The target is small ubiquitin-related modifier (SUMO): MSDREVKPSTEDLGDKIKNEDIKLKVIGQDSSEIYFKVKMTTPLEKLKESYCERQGVPVNSLRFLFEGQRIADNHTPKELGMEEDDVIEVYWEQMGGHSAV

The starting design is a 94-residue minibinder: PDSIEEIPLKRQFRHTLERFYKFIREFYYYLRLLRQYRGHPIAAEIRAAIRETYLKIIRTFGNLIRIPNMIAAARRRRRRRERQRRGRGGRRNN

Here is the predicted structure of the unmutated complex.
Amino acid sequence: MSDREVKPSTEDLGDKIKNEDIKLKVIGQDSSEIYFKVKMTTPLEKLKESYCERQGVPVNSLRFLFEGQRIADNHTPKELGMEEDDVIEVYWEQMGGHSAV
Amino acid sequence: PDSIEEIPLKRQFRHTLERFYKFIREFYYYLRLLRQYRGHPIAAEIRAAIRETYLKIIRTFGNLIRIPNMIAAARRRRRRRERQRRGRGGRRNN
């Protein structure tokens, strides 16, 4: 008897497929972790703004990366292929040599 | 000036690779599921999930190509900076 093909209920299958809201983890350079709940089709601009507000910095002072991609304001989790518990990493926007020297 | 960039990029590459294999497994899972539910109303949602998973596979594969190039560029910048710092470091005598 093989149990390789477990058949989920149609209700469980529907929930897994739709993926309407996901929880994303944003990790700062200080290793702090903040979670955001976002819709798959909503631009990530609000997430970036909320994070910067919590950190007390201007929104254009930080860059947000996912899988080596810089997250633009109009990017959505769906466009970037994000899923539950995916990680966004945050770095300071470098203005040249001043802060790096 | 970007010596610290390599560590996050290597971490992101590893995570991207894990996601790539996960999406491949999901793609074939949904293909099997479609066979089981072909006549059921949920089949349309299963087909949409297959398409979305395929796009995720393509996207993550593109990232798997892009990240190593970014790592190589960061290494070139670090080596250049290290040559400059070695000249300055000898002057500082620490």

The site on SUMO includes strand residues I27, L65, V87, E89 and Y91, loops bearing the acidic E67, E83 and D86, helical E79 and L80, and an N-terminal stretch containing P8 and L13. All structures and changes in binding here come from computation, not experiment. Each variant is made from, and compared with, the best design so far, called the parent.

Q: What do K22->R and F23->H, both in binder helix 1, do to the starting design?

A: Predicted affinity is lower. One substitution keeps a positive charge, and the other makes an aromatic ring more polar. Neither design can be placed reliably on SUMO, so contacts cannot explain the difference.

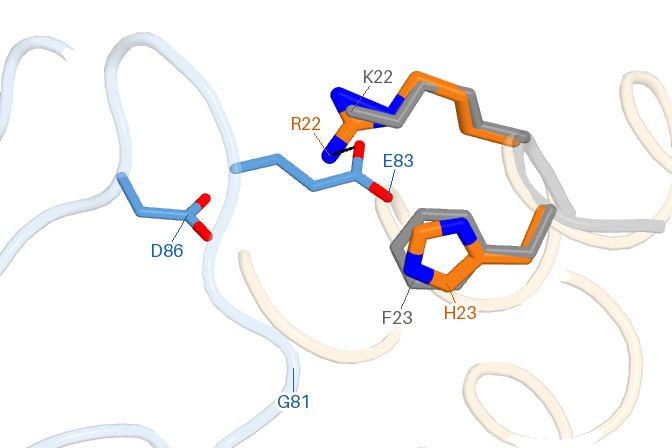
K22->R and F23->H near target G81, E83 and D86, with old side chains gray, new ones orange and target residues blue. In every panel, a dashed line is a polar contact in that particular model; the discussion ignores those that don't recur across predictions.

Q: How does a charge reversal in helix 1, E26->R, fare?

A: Predicted binding is stronger. The binder now has a defined pose, in which R26 forms a salt bridge with target E83. Replacing glutamate probably turns repulsion from this acidic loop into attraction. This variant becomes the parent.

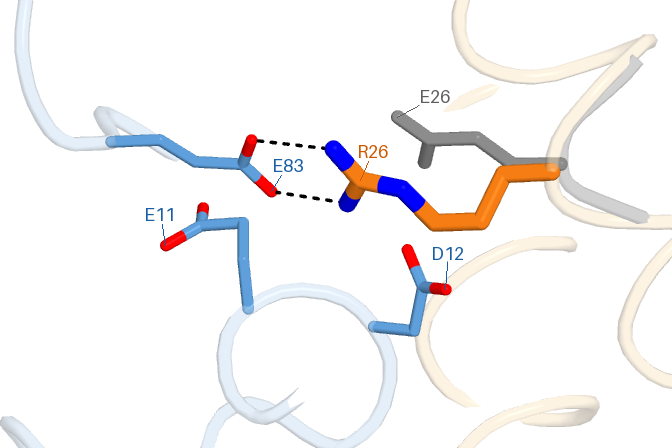
E26->R near target E11, D12 and E83, with the old binder laid onto the new pose.

Q: What follows from Q12->K in helix 1?

A: The predicted effect is strongly negative. Glutamine lies against target L65 and G68 and hydrogen-bonds to the backbone of E67 and G68, whereas the lysine variant has no dependable pose. A charge may be poorly tolerated beside hydrophobic L65, even within an acidic site.

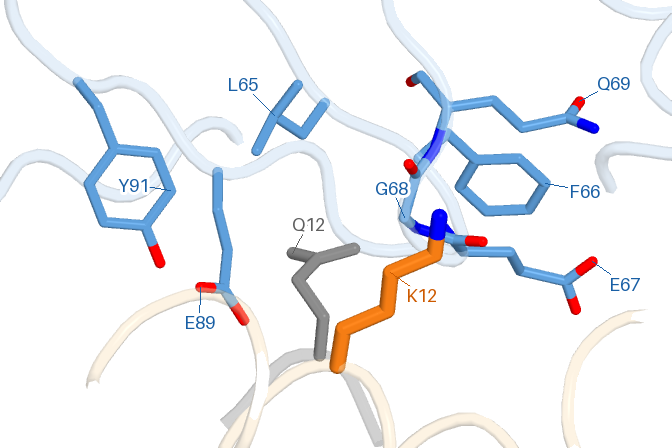
Q12->K laid onto the parent's pose, near target L65, E67, G68 and Y91.

Q: Suppose helix 1 receives T16->L and F23->Y. What happens?

A: Predicted affinity is much lower. In the parent, T16 touches target E67 and F23 rests against target E83; the variant's placement is uncertain. Both side chains grow and might crowd these loops, but their effects cannot be separated.

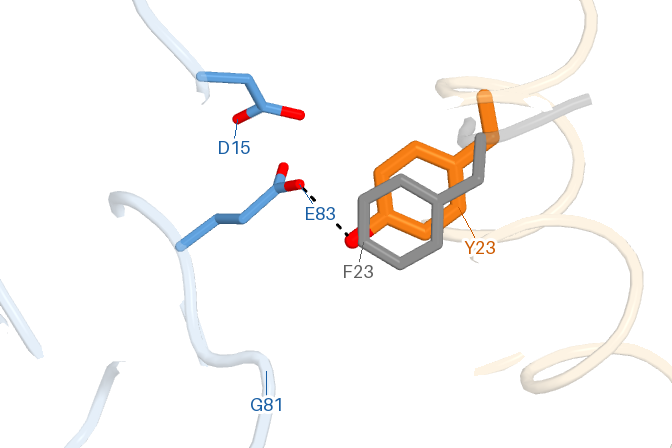
F23->Y with target D15, G81 and E83.

Q: What is the effect of Y37->L, late in helix 1?

A: Predicted affinity is essentially unchanged. Tyrosine only grazes target E5, and leucine makes no lasting contact, although the pose shifts. The ring seems to contribute little in this design. The parent keeps Y37.

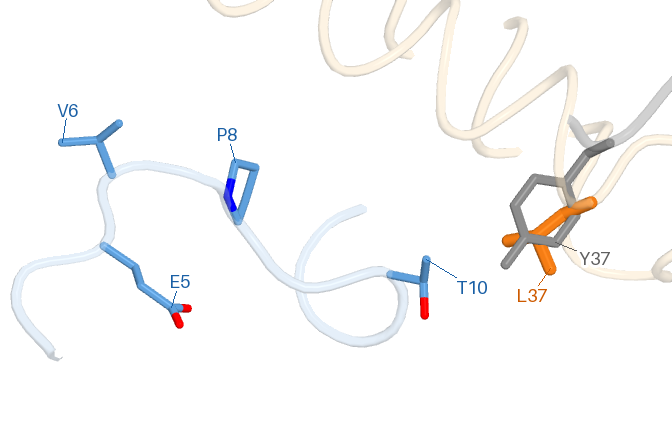
Y37->L with target E5, V6 and P8.

Q: In helix 2, how does R59->W compare with the parent?

A: It is expected to reduce affinity. Arginine touches target L80 and hydrogen-bonds to its backbone. Tryptophan lies against target E79 and L80 but lacks that bond, suggesting that a broad ring is a poor replacement for a flexible, charged donor here.

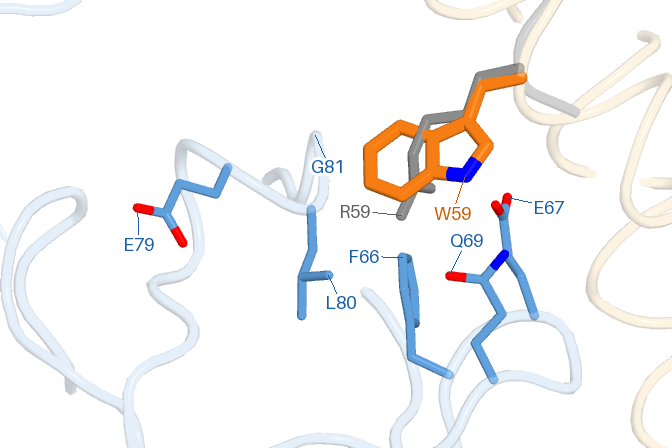
R59->W with target E79, L80 and G81.

Q: What does R26->P do in helix 1?

A: Predicted binding is far weaker. The salt bridge to target E83 is gone, and no reliable pose remains. Proline also lacks the backbone NH needed for helical hydrogen bonding, so it may distort the helix.

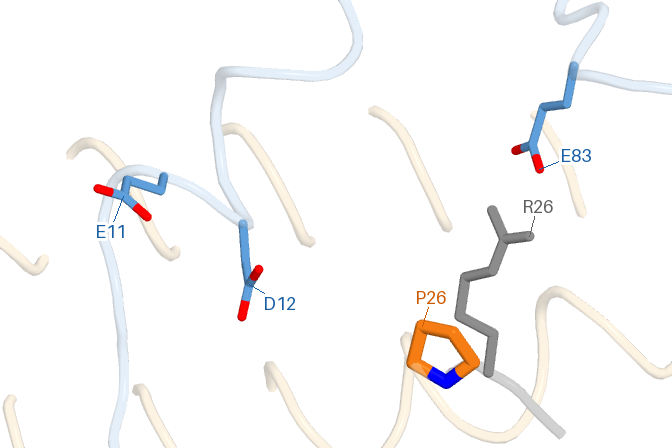
R26->P with target E11, D12 and E83.

Q: How do P8->F and L9->A, early in helix 1, affect the design?

A: The predicted effect is positive. Binder P8 contacts target Y91, while phenylalanine reaches both Y91 and Q29. Neither leucine nor alanine at position 9 makes a persistent contact. The ring's wider reach is a plausible cause, as is removing proline from a helix, though neither substitution is tested alone. Both carry forward alongside R26.

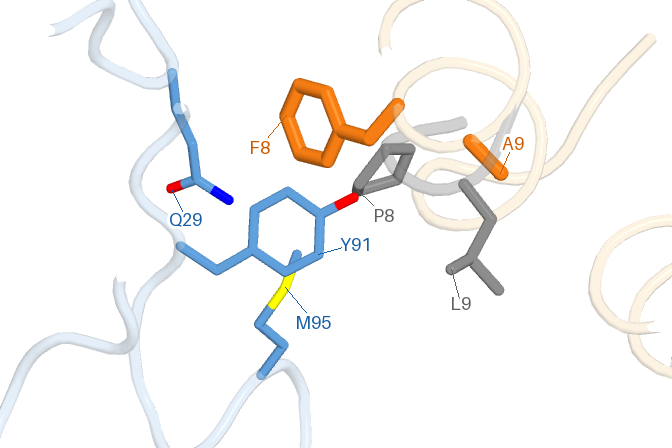
P8->F and L9->A with target Q29, Y91 and M95.

Q: What comes of R19->N, midway along helix 1?

A: Predicted affinity is far lower. Arginine forms salt bridges with target E67 and D86, lies against F66 and hydrogen-bonds to the G81 backbone. Asparagine still hydrogen-bonds to both acids, but is short and neutral. The pose shifts, bringing binder Q12 against target E89 and breaking the hydrogen bond from binder T60 to target E67. Charge and reach both appear to matter at position 19.

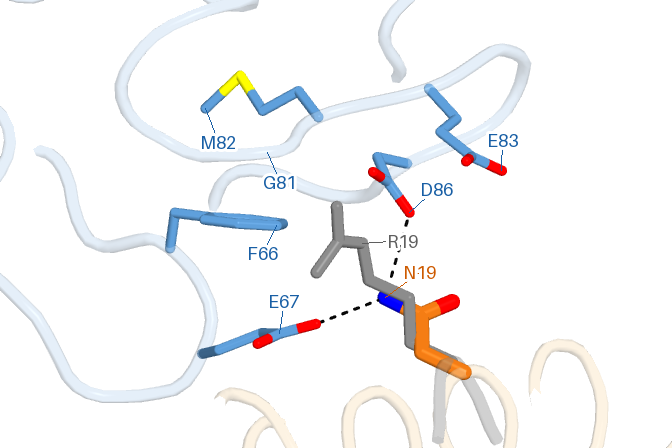
R19->N with target F66, E67, G81 and D86.

Q: What if F23->N in helix 1 is paired with E45->I in helix 2?

A: The pair is expected to reduce affinity sharply. The parent's F23 leans on target E83, while its E45 only brushes target L13. The variant has no clear pose. Losing the ring may be the greater cost, but this pairing cannot establish that.

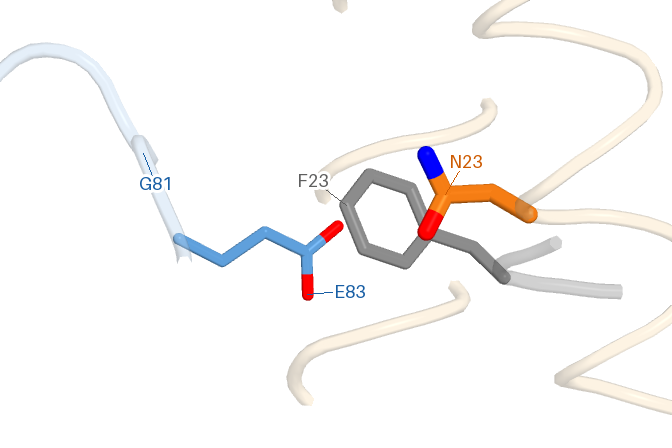
F23->N with target G81 and E83.

Q: How does the design respond to T60->L in helix 2?

A: Predicted binding is much weaker. Threonine sits against target E67 and hydrogen-bonds to it; with leucine, the binder cannot be placed with confidence. A larger side chain lacking a hydroxyl probably fits poorly beside this carboxylate, which binder R19 also engages.

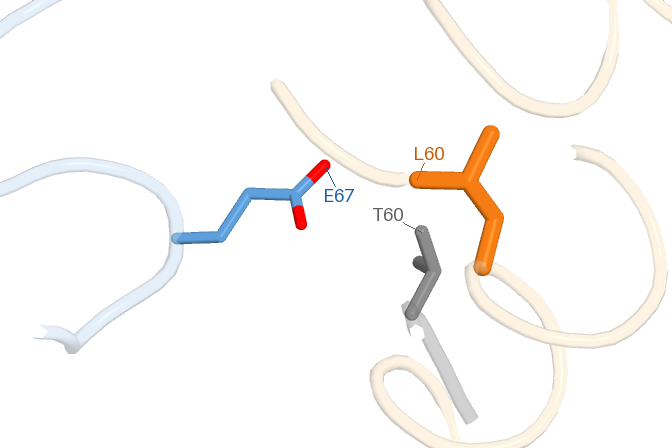
T60->L with target E67.

Q: What results from R19->K in helix 1 together with R59->I in helix 2?

A: The predicted effect is large and negative. In the parent, R19 links target E67, D86 and G81, and R59 touches target L80. The variant yields no trustworthy pose. Lysine keeps the charge but lacks the branched guanidinium group that can engage several partners, while isoleucine is short and uncharged. Either could be responsible.

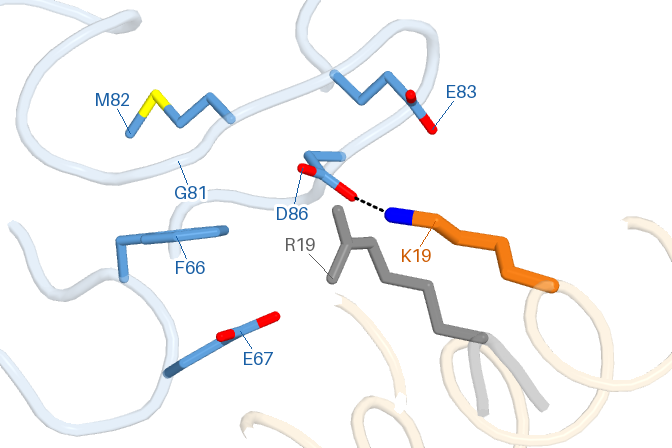
R19->K with target F66, E67, G81 and D86.

Q: How do E45->F and R59->W behave together in helix 2?

A: Predicted affinity is much lower. Bulky rings replace side chains that skim target L13 and contact target L80, respectively, and the pose becomes uncertain. R59->W alone cost less in an earlier parent, so E45->F may add to the penalty, although the backgrounds differ.

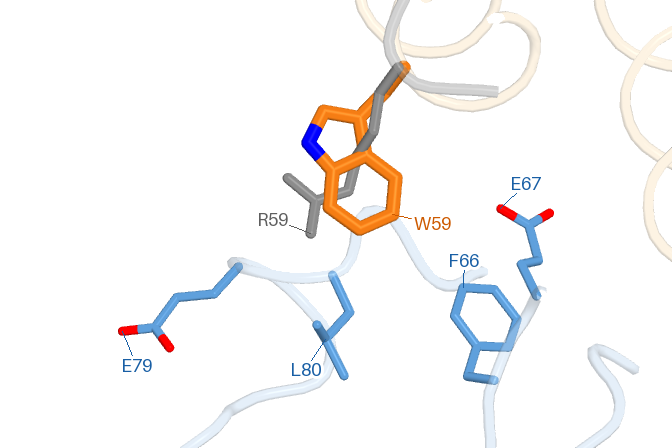
R59->W with target F66, E67, E79 and L80.

Q: What about the neighbouring substitutions H15->N and T16->K in helix 1?

A: They are expected to reduce affinity greatly. The parent's H15 touches target V87 and hydrogen-bonds to E89, while its T16 meets target E67. No settled pose emerges for the variant. Asparagine may fall short of the strand, or lysine may crowd E67 despite its complementary charge.

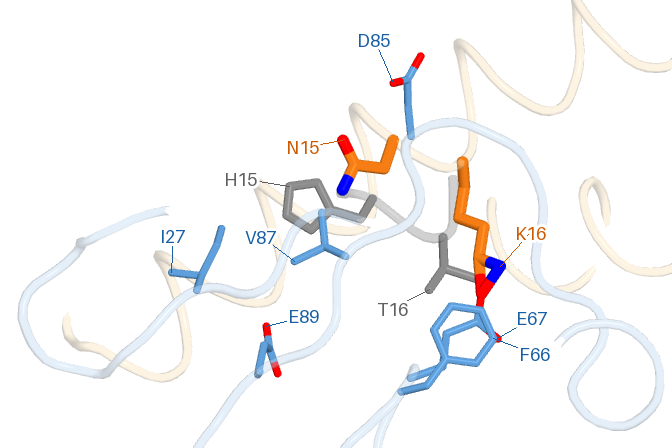
H15->N and T16->K with target E67, V87 and E89.

Q: What happens with K22->H in helix 1 plus T60->R in helix 2?

A: Predicted binding is far weaker. The parent has a salt bridge from K22 to target E83 and a hydrogen bond from T60 to target E67; the variant lacks a reliable pose. Histidine is mostly neutral, and arginine may be too large for threonine's space, so either or both could contribute.

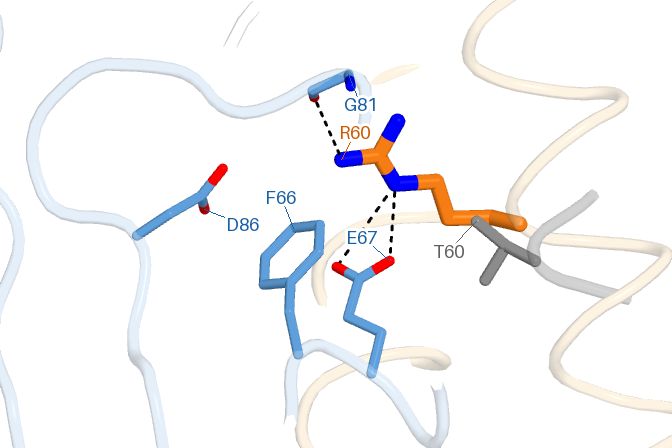
T60->R with target F66, E67, G81 and D86.

Q: How does Q12->M in helix 1, combined with R66->H in helix 2, turn out?

A: Predicted affinity is higher. Methionine gives up glutamine's hydrogen bond to the target G68 backbone, but keeps contact with L65 and G68 and extends to E67, E89 and Y91. Binder R66 has only a glancing contact with target Q69, and histidine has no stable one. Binder K56 also loses contact with target E83. A flexible, nonpolar side chain between target L65 and Y91 is the likeliest explanation, and would fit the earlier lysine result, but R66->H may contribute. Both substitutions enter the parent.

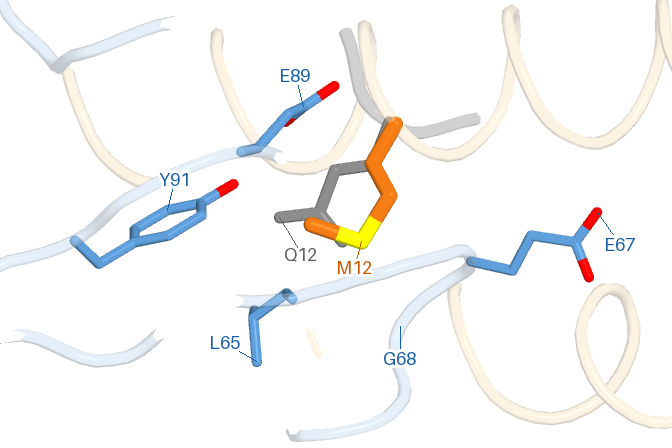
Q12->M with target L65, E67, G68, E89 and Y91.

Q: What does F8->Q do near the start of helix 1?

A: It is expected to enhance affinity. Glutamine preserves phenylalanine's contacts with target Q29 and Y91, and adds hydrogen bonds to Q29, E89 and the V90 backbone. The pose shifts: binder I4 meets target Q29 and binder M70 meets target L65, while binder H15 loses its hydrogen bond to target E89. The amide seems to satisfy polar groups that a phenyl ring cannot. Q8 is kept.

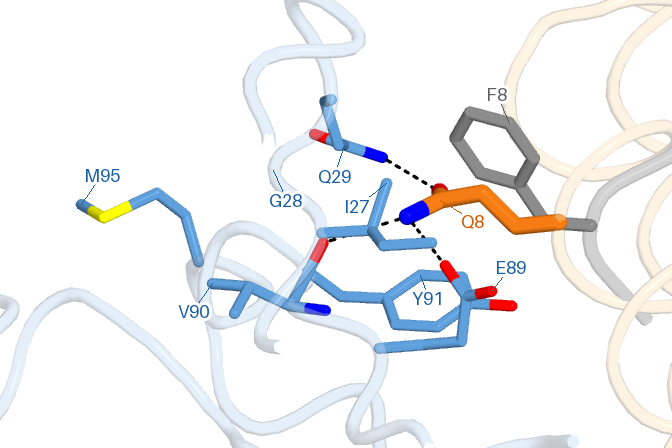
F8->Q with target Q29, E89, V90 and Y91.

The best design overall carries P8->Q, L9->A, Q12->M, E26->R and R66->H. Its predicted binding is far stronger than that of the starting design, and its interface is modelled with confidence.

Its sequence is: PDSIEEIQAKRMFRHTLERFYKFIRRFYYYLRLLRQYRGHPIAAEIRAAIRETYLKIIRTFGNLIHIPNMIAAARRRRRRRERQRRGRGGRRNN

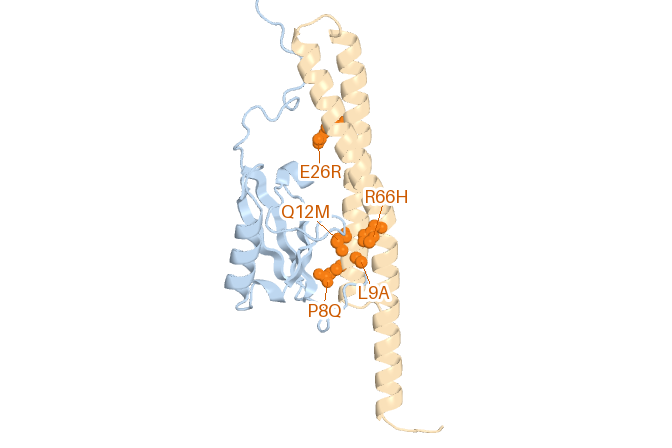
The final complex, with the target pale blue, the binder pale orange and side chains that differ from the start as orange spheres.

The predictions favor a binder whose first helix matches two kinds of surface on SUMO. Toward the strands, they favor uncharged side chains: an amide at position 8 to hydrogen-bond with target Q29, E89 and V90, and probably a flexible, nonpolar residue at 12 against target L65 and Y91. Nearby, binder R11 pairs with target E89, and binder H15 covers target V87. Toward the acidic loops, they favor well-placed positive charge, with arginine at 19 spanning target E67 and D86, and arginine at 26 joining binder K22 at target E83.

On helix 2, the predictions prefer arginine to tryptophan at 59, and small, polar threonine at 60, although T60 is not among the final design's contacts. Binder H15, T16, K22 and F23 also seem worth keeping, on the evidence of paired substitutions only. The changes to avoid are shortening R19, placing glutamate or proline at 26, adding bulk at 16 or 60 beside target E67, and adding positive charge, as with lysine at 12, merely because the site is acidic.